Sequence changes in a minibinder against an Okeania metallopeptidase

Target, a peptidase metallopeptidase domain-containing protein from unclassified Okeania (possibly a single domain of it): MYDILSGYTWDDIGVTYGFNTNVPIEMREKFHKAADDITGKTRLTLTESPTPDIFIGFADTQGFLALAHYPGEFLISGDIFLSPELLQQPERYQDFVVIHEFGHALGLGHTDRQDSVMTDNLTGMGVEQMSTQLTPLDTWAIETSYRDIVG

Starting binder, 92 residues: KENRNFEYIKSKELKSKDDFKELGLDLDDDIVKKLGLDEIHKVIGSRSDEDKISFSIFHPEKKKMYILEKPKDSSKPPKISTPKNSPDYAAI

Predicted structure:
């Protein structure tokens, strides 16, 4: 059974993100767009910081387009690692990966439902069918996870 | 705060307890055995501040990520996340 609710959250609804110097401006803009979508649809506020909770950078992601840690008390908790191969993907696929990894960094696990940015089930999906903004399921998952967290 | 490190290192293979020791991680045998750290692992990145260093470690065969965080105070043991605390991946 998939569980989109991992049980791990930040301890504040104000969450910060930021970038390693190796992340180009066009990729940073995709994260900003995803952060704005999340901020606009949930109780969370995602803002850029030079000393972020969620640090985003290119790394050797071992064959994956991206990897992320769940929220936690470790310095590297919530960090997002991107493959340079991500830049070679169609734009919509890049947008899907970006918001998907933000979802992980906010404490969302996978679901097999295709009407979620957290889906790991791409069977029969073309790129144009991928979600690039929070869906109602994603919004519910974030609101449920952060129900008892105050700002 | 002024001492925080936000750069990721390039991947490095870790095949033994000695490889972890080169990173400044002098792990006891119980931790090495419980987490299978004597198997091949890759460091994806690290962050540090004045008090501690945190490493992201990937197990290529199990496709799981771990965090291993070492206090700079050598009298304190390192802390390790479990595999269930890390997302698997976002790949297509």
């Amino acid at each position: 059974m998939y569980d989109i609710l991992s049980g791990y959250t930040w301890d504040d609804i104000g969450v910060t993100y930021g970038f390693n110097t190796n992340v180009p401006i066009e990729m940073r803009e995709k994260f900003h767009k995803a952060a704005d979508d999340i901020t606009g649809k949930t109780r969370l506020t995602l803002t850029e910081s030079p000393t972020p909770d969620i640090f985003i950078g290119f790394a050797d992601t071992q064959g994956f387009l991206a990897l992320a840690h769940y929220p936690g008390e470790f310095l590297i908790s919530g960090d997002i690692f991107l493959s340079p191969e991500l830049l070679q993907q169609p734009e919509r696929y890049q947008d899907f990966v970006v918001i998907h990894e933000f979802g992980h960094a906010l404490g969302l696990g996978h679901t097999d439902r295709q009407d979620s940015v957290m889906t790991d089930n791409l069977t029969g999906m073309g790129v144009e069918q991928m979600s690039t903004q929070l869906t109602p399921l994603d919004t519910w998952a974030i609101e449920t996870s952060y129900r008892d967290i105050v700002g | 705060k002024e001492n925080r490190n936000f750069e990721y290192i390039k991947s490095k293979e870790l095949k033994s307890k000695d490889d972890f020791k080169e990173l400044g991680l002098d792990l006891d045998d119980d931790i090495v055995k419980k987490l299978g750290l004597d198997e091949i692992h890759k460091v994806i990145g690290s962050r540090s501040d004045e008090d501690k260093i945190s490493f992201s470690i990937f197990h290529p065969e199990k496709k799981k990520m771990y965090i291993l965080e070492k206090p700079k105070d050598s009298s304190k043991p390192p802390k390790i996340s479990t595999p269930k605390n890390s997302p698997d991946y976002a790949a297509i």

The site included the target's strand residues Phe55, Leu67, His69 and Phe81, a loop bearing Phe74, Leu75 and Ile76, and the region around His100, Glu101, His104 and His110, a typical zinc-binding motif. The binder met it with a sheet, an N-terminal loop and a C-terminal tail. All structures and binding outcomes here were computed, and none was tested experimentally.

Each variant was built on the running best, initially the starting binder. Changed positions belong to the binder, and the residues they touched belong to the target.

Variant 1 was p.Lys52Trp + p.Phe58His + p.Pro87Ser. In the sheet, Lys52 lay against Leu75, and Phe58 against Gln62 and Phe64; in the tail, Pro87 touched Ala68, Tyr70 and His104. Relative to the running best, the variant was predicted to bind worse. Trp52 kept Leu75, but His58 lost Gln62, and Ser87 traded its packing for a hydrogen bond to Ala68's backbone. Reduced nonpolar contact may have been the cost.

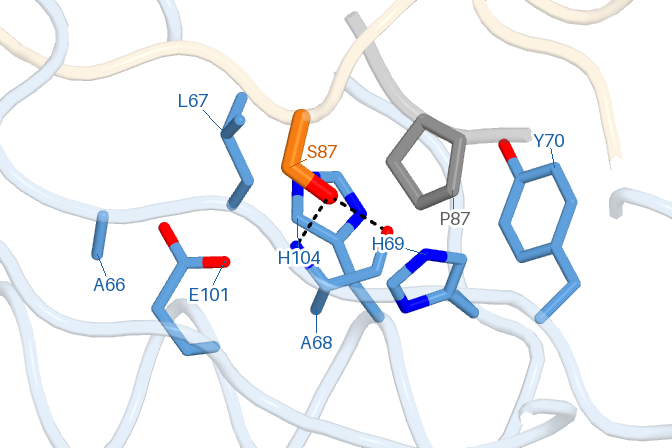
p.Pro87Ser near target Ala68, Tyr70 and His104, with the old side chain gray, the new one orange and target residues blue. Only one of the repeated predictions is pictured each time, with dashes for its possible hydrogen bonds; the text follows the consensus of the predictions, so the two can differ.

Variant 2 was p.Tyr8Phe + p.Pro87Lys + p.Asp88Ile. Loop residue Tyr8 covered Phe55, Gly57 and Phe81, Pro87 sat as before, and Asp88 grazed Leu67 and His110. The changes left predicted binding about as potent as before and were not kept. Phe8 shifted toward Phe58 and Ala59, Lys87 disengaged and Ile88 reached Phe64, so gains and losses may have cancelled.

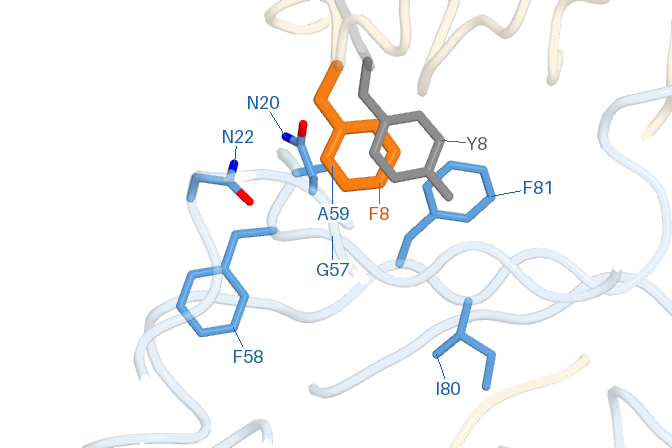
p.Tyr8Phe near target Gly57, Phe58, Ala59 and Phe81.

Variant 3 was p.Ile44Tyr + p.Ser54Leu + p.Tyr66Gln, all in the sheet. Ile44 rested on Phe81, Ser54 on Leu75 and Ile76, and Tyr66 brushed His69. The modelled interaction suffered badly, and the binder could not be placed reliably. Larger side chains at 44 and 54 may have crowded the interface.

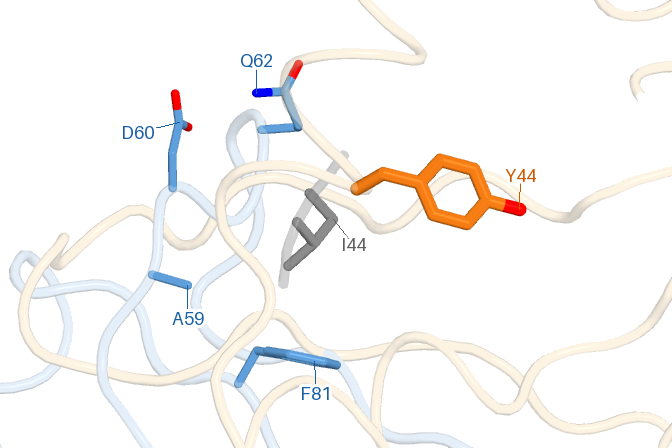
p.Ile44Tyr, overlaid on the earlier pose, near target Gln62 and Phe81.

Variant 4 was p.Asp49Asn + p.Ile80Leu + p.Tyr89Phe. Asp49 touched Leu75, Ile80 skimmed Phe74, and Tyr89 lay on Phe64 with its backbone hydrogen-bonded to His110. The variant was predicted to bind better and became the running best. Asn49 and Leu80 kept the old contacts, while Phe89 only brushed Ala66 and Glu101. Removing a charge beside a leucine, or a hydroxyl from the tail, may have helped, but the contacts gave no clear explanation.

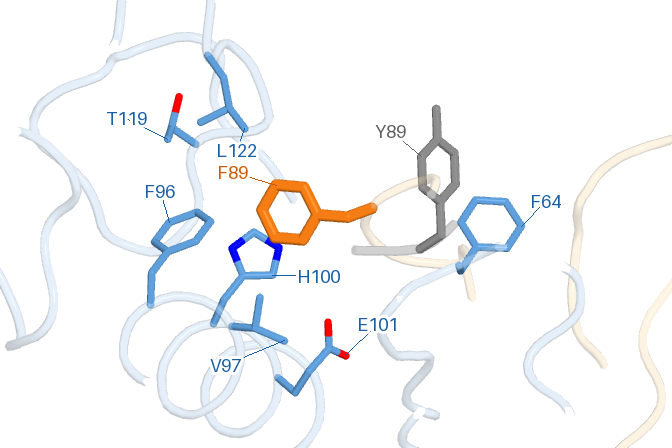
p.Tyr89Phe, with the old binder overlaid on the new pose, near target Phe96, His100 and Leu122.

Variant 5 was p.Ile9Leu + p.Lys42Tyr + p.Asn85Asp + p.Ala91Pro. Ile9 had no stable partner, sheet residue Lys42 hydrogen-bonded to Gln62, Asn85 grazed Tyr70, and Ala91 grazed Phe64 and Leu65. The changes made the binder more potent in the prediction and were carried forward. Tyr42 lay against Gln62 without the hydrogen bond, Pro91 settled on Leu65 and Glu85, and Leu9 and Asp85 made no lasting contact. The binder's Ile44 and Phe58 gained Leu67, and its Lys84 bonded to Ala68's backbone. Proline may have stiffened the tail usefully, though it was not tested alone.

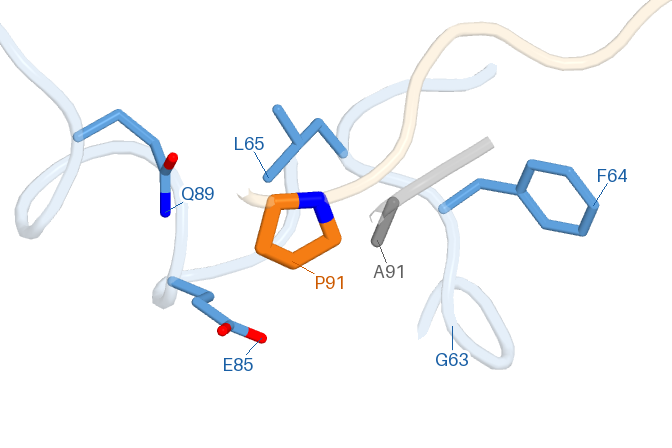
p.Ala91Pro near target Phe64, Leu65 and Glu85.

Variant 6 was p.Tyr42His + p.Phe55Pro + p.Lys63Leu + p.Glu69Asp, all in the sheet. Tyr42 touched Gln62, the binder's Phe55 grazed Ile76, Lys63 grazed Phe64, and Glu69 lay on Phe74 while hydrogen-bonding to Leu75's backbone. The predicted interaction suffered severely, leaving no trustworthy pose. Proline can disrupt a strand, and the shorter aspartate may not have reached Leu75.

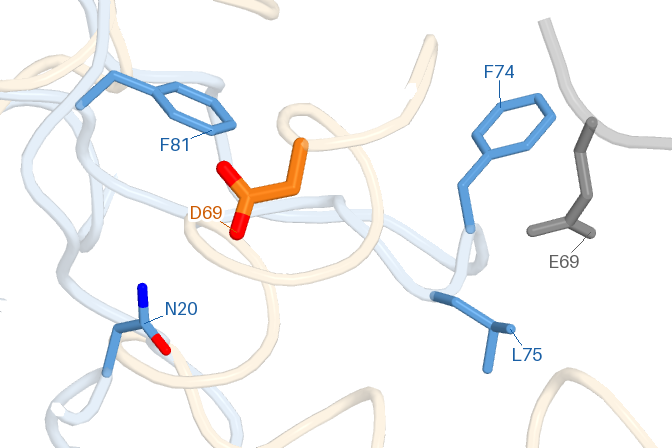
p.Glu69Asp, overlaid on the earlier pose, near target Phe74 and Leu75.

Variant 7 was p.Met65Leu + p.Leu80Lys + p.Lys84Asp + p.Pro91Lys. Sheet residue Met65 spanned Leu67, Ala68 and His69, and Leu80 skimmed Phe74. Lys84 touched Ala68, His69, Tyr70 and His104, and Pro91 sat on Leu65 and Glu85. The variant was expected to bind worse than the running best. The new Leu65 lost Ala68, Asp84 disengaged, and Lys91 bonded to Tyr93 through its backbone instead. The binder's Asp88 and Phe89 lost backbone pairing with the target's Leu65, suggesting a loosened tail.

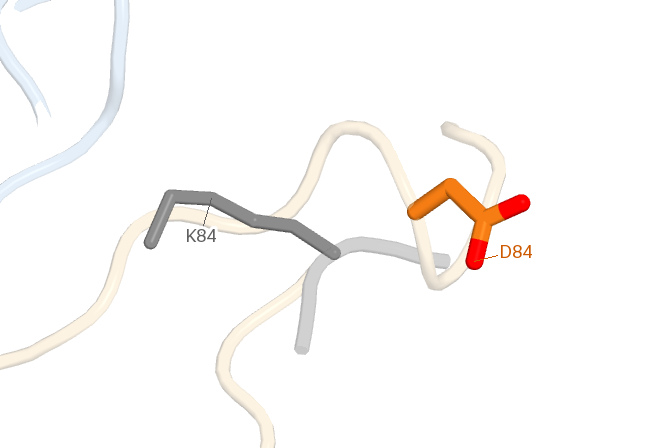
p.Lys84Asp, with the old binder overlaid on the new pose and no target residue close enough to draw.

Variant 8 was p.Asn5Thr + p.Glu7Leu + p.Pro71Asp, at positions with no consistent target contact. The changes made the binder neither more nor less potent in the prediction and were dropped. Thr5 reached Phe55, and Leu7 reached Asn20, Gly57 and Phe81. Losses elsewhere, including that of the binder's Met65 against Ala68, may have offset this.

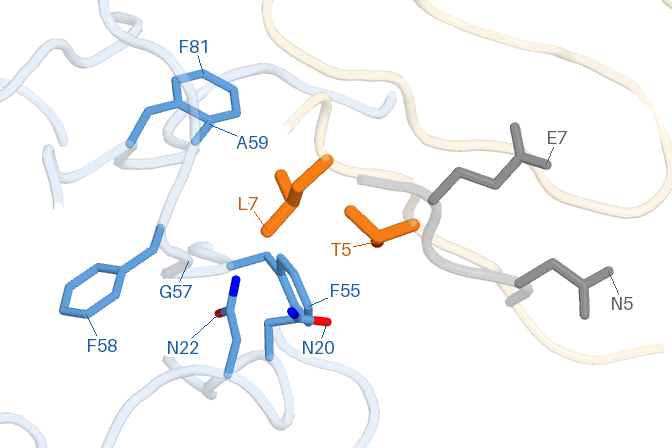
p.Glu7Leu + p.Asn5Thr, with the old binder overlaid on the new pose, near target Asn20, Phe55 and Phe81.

Variant 9 was p.Tyr66Asn + p.Pro87Ala + p.Asp88Gln. Tyr66 brushed His69, and Pro87 by now lay on Phe64. Asp88 paired its backbone with Leu65 and Ala66 and hydrogen-bonded to His100, His104 and His110, despite Glu101's nearby negative charge. The computed interaction suffered. Ala87 moved to His69, and Gln88 held only a backbone pairing with Ala68. Losing the histidine bonds probably mattered; when variant 2 replaced Asp88, they had not yet formed.

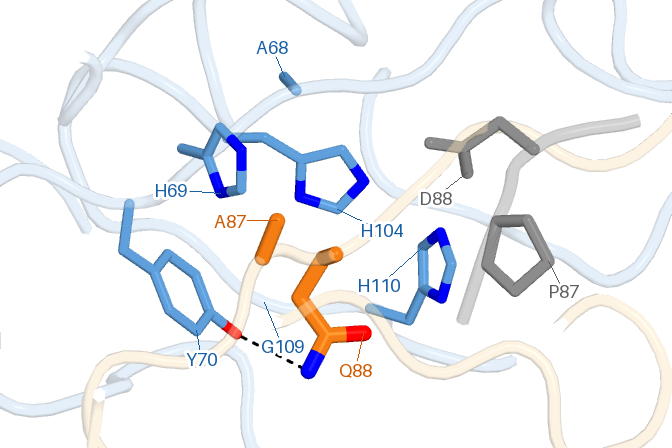
p.Asp88Gln + p.Pro87Ala, with the old binder overlaid on the new pose, near target Ala68, His69, His104 and His110.

Variant 10 was p.Phe6Trp + p.Glu69Tyr + p.Pro91Asn. Loop residue Phe6 rested on Phe55, Glu69 held Phe74 and Leu75, and Pro91 touched Leu65 and Glu85. Relative to the running best, the variant was predicted to bind far worse. Trp6 added Gly57 and Phe81, but Tyr69 lost the Leu75 bond and Asn91 made only glancing contacts. Extra aromatic surface apparently could not compensate.

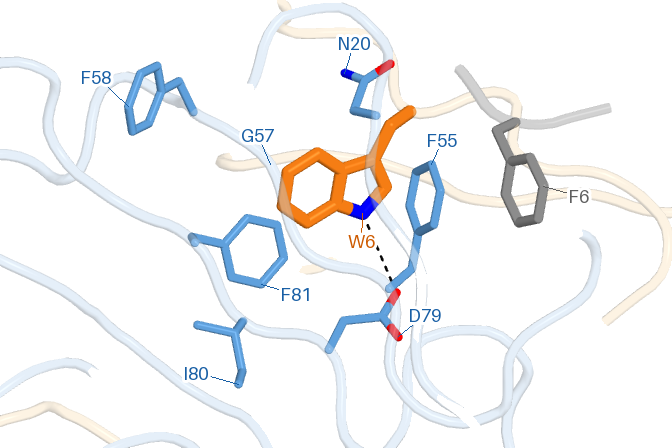
p.Phe6Trp, with the old binder overlaid on the new pose, near target Phe55, Gly57 and Phe81.

Variant 11 was p.Ser11Glu + p.Lys52Phe + p.Phe58Asn. Loop residue Ser11 hydrogen-bonded to Asp60 and Gln62, Lys52 touched Leu75, and Phe58 covered Gln62, Phe64 and Leu67. The changes rendered the binder far less potent in the prediction, with no dependable placement. Glutamate could have repelled Asp60, and asparagine offered little to a largely nonpolar patch.

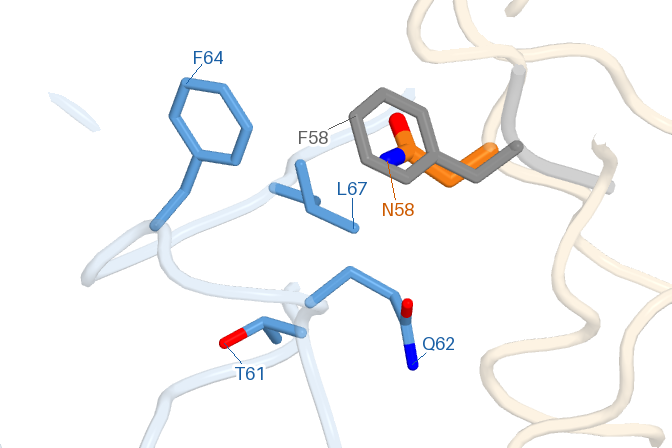
p.Phe58Asn, overlaid on the earlier pose, near target Gln62, Phe64 and Leu67.

Variant 12 was p.Arg47Tyr + p.Met65Leu + p.Glu69Thr + p.Thr82Val. Sheet residue Arg47 formed a salt bridge with Asp79 and hydrogen-bonded to the backbones of Pro52, Asp53 and Leu75. Met65 spanned Leu67 to His69, Glu69 held Phe74 and Leu75, and Thr82 grazed Tyr8. The modelled interaction suffered heavily, and the pose shifted. Tyr47 hydrogen-bonded to Asp79, and the new Leu65 kept methionine's partners, but neither Tyr47 nor Thr69 bonded to the target's backbone. Those lost anchors were plausible causes.

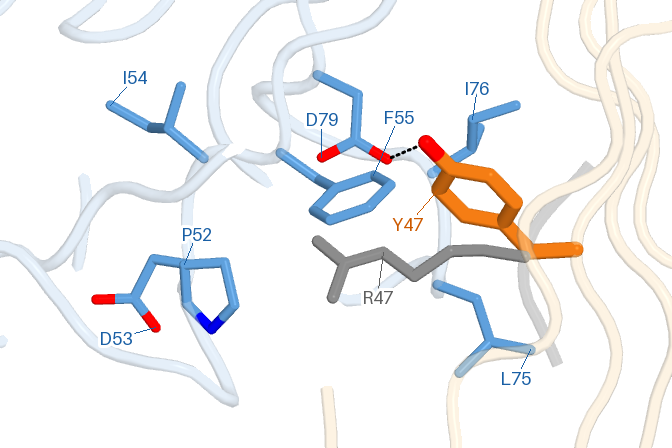
p.Arg47Tyr near target Pro52, Asp53, Leu75 and Asp79.

Variant 13 was p.Lys1His + p.Ser48Thr + p.Leu80Asn. Lys1 lightly touched Trp10 and Asp53, Ser48 grazed Leu75, and Leu80 skimmed Phe74. The variant's computed binding was weaker than that of the running best. His1 disengaged, while Thr48 and Asn80 stayed marginal. Elsewhere, the binder's Arg47 lost its Pro52 bond, but the direct contacts did not explain the result.

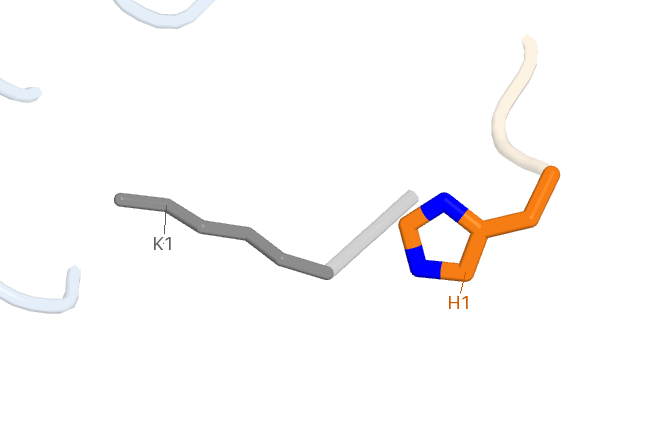
p.Lys1His, with the old binder overlaid on the new pose and no target residue close enough to draw.

Variant 14 was p.Ile67Lys + p.Glu69Leu + p.Ile92Val. Sheet residue Ile67 nestled against His69, Phe74 and Ile76, and Glu69 held Phe74 and Leu75. Terminal Ile92 touched Pro90 and Tyr93, with its backbone bonded to Gln89. The changes made the binder much less potent in the prediction. Lys67 gained hydrogen bonds to Ser77 and Tyr70's backbone, Leu69 lost the Leu75 bond, and Val92 kept only Tyr93. A charge amid nonpolar neighbors may have compounded those losses.

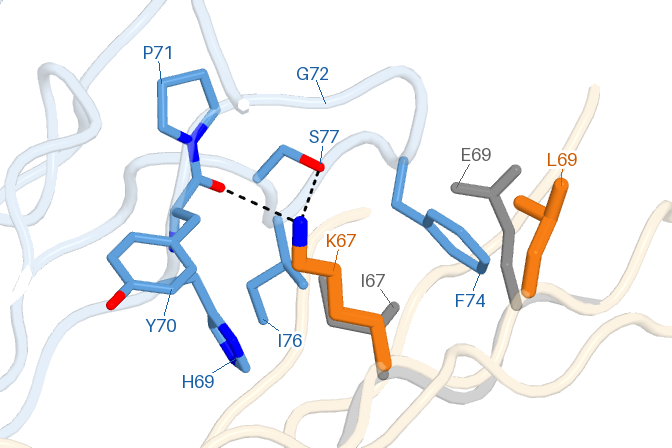
p.Ile67Lys + p.Glu69Leu near target His69, Phe74, Ile76 and Ser77.

Variant 15 was p.Arg47Lys + p.Met65Ile + p.Asp88His. Arg47 held Asp79 and the nearby backbone, Met65 spanned Leu67 to His69, and Asp88 engaged the histidine cluster. The predicted interaction suffered greatly. Lys47 kept the salt bridge but not the backbone bonds, Ile65 touched only Leu67, and His88 had just a backbone bond to His110. Positive charge alone seemed a poor substitute for arginine's spread of hydrogen-bond donors, although the other changes could have been responsible.

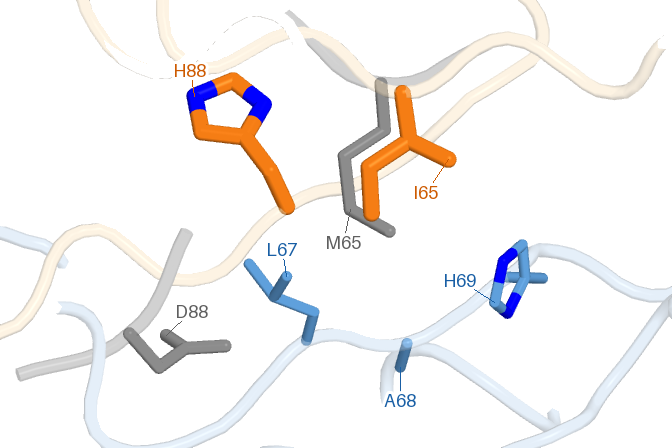
p.Asp88His + p.Met65Ile, with the old binder overlaid on the new pose, near target Leu67, Ala68 and His69.

Variant 16 was p.Phe6Tyr + p.Phe58Tyr + p.Thr82Gly + p.Phe89Tyr. Phe6 rested on Phe55, Phe58 covered Gln62, Phe64 and Leu67, and Thr82 grazed Tyr8. Phe89 by now sat among Leu65, Phe96, His100 and Leu122. Relative to the running best, the variant was expected to bind worse. Tyr6 added Asn20 and Phe81, but Tyr58 lost Leu67, and Gly82 and Tyr89 had no stable partners. A hydroxyl may have suited Phe89's largely nonpolar pocket poorly, consistent with variant 4.

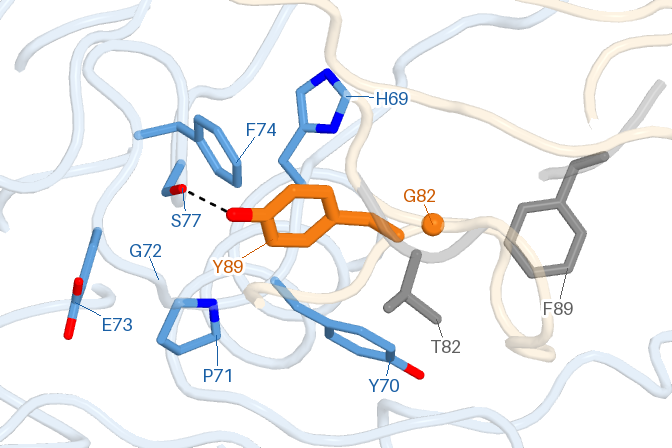
p.Phe89Tyr + p.Thr82Gly, with the old binder overlaid on the new pose, near target His69, Tyr70 and Phe74.

Variant 17 was p.Phe6Tyr + p.Tyr66Phe + p.Lys84His. Phe6 rested on Phe55, Tyr66 brushed His69, and Lys84 bonded to Ala68's backbone while touching His69, Tyr70 and His104. The changes left predicted potency about the same and were not kept. Tyr6 added Asn20, Phe66 stayed marginal, and His84 retained only Tyr70, suggesting that Lys84's bond was dispensable.

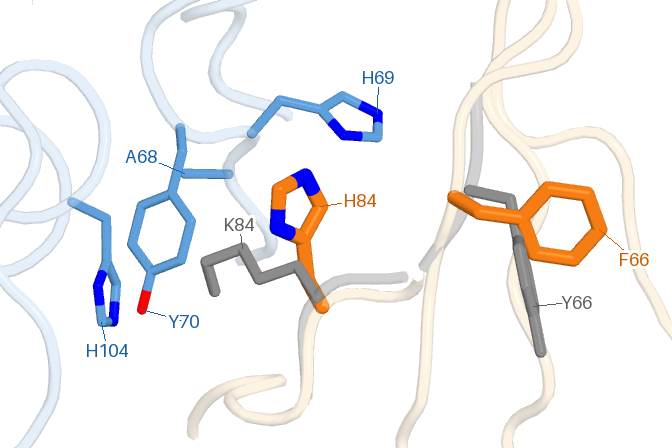
p.Lys84His + p.Tyr66Phe near target Ala68, His69, Tyr70 and His104.

The overall best was variant 5, which also carried the changes from variant 4. It had a confidently modelled interface and was predicted to bind better than the start.

Final binder: KENRNFEYLKSKELKSKDDFKELGLDLDDDIVKKLGLDEIHYVIGSRSNEDKISFSIFHPEKKKMYILEKPKDSSKPPKLSTPKDSPDFAPI

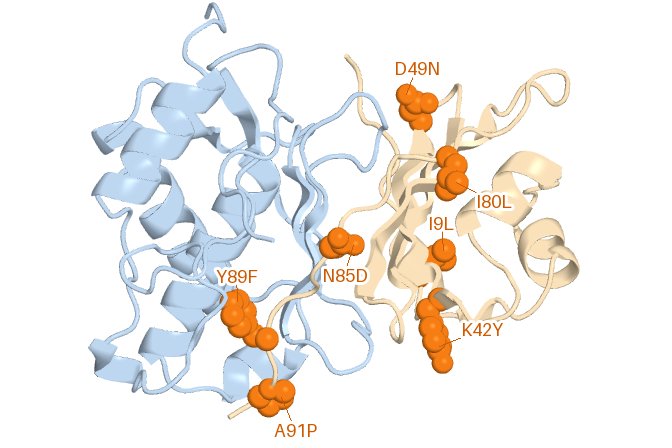
The whole final complex, with the target pale blue, the binder pale orange and side chains that differ from the start as orange spheres.

Because changes always came in groups, preferences at single positions remained inferences. In the binder's sheet, the predictions favored Arg47 for the target's Asp79 and nearby backbone, and Glu69 for Leu75's backbone; every variant replacing either fared far worse. They also favored nonpolar Ile44, Phe58, Met65 and Ile67 over the target's surface from Phe64 to Phe81, and small serines at binder positions 11 and 54.

In the binder's tail, the predictions favored Asp88 at the target's histidines, Phe89 in the pocket by Phe96 and Leu122, and Pro91 against Leu65. Added contacts from the binder's N-terminal loop brought no net predicted gain. The predictions argued against a mid-strand proline, a negative charge facing the target's Asp60, polar groups on its nonpolar patches, and trading hydrogen bonds to its backbone for extra packing.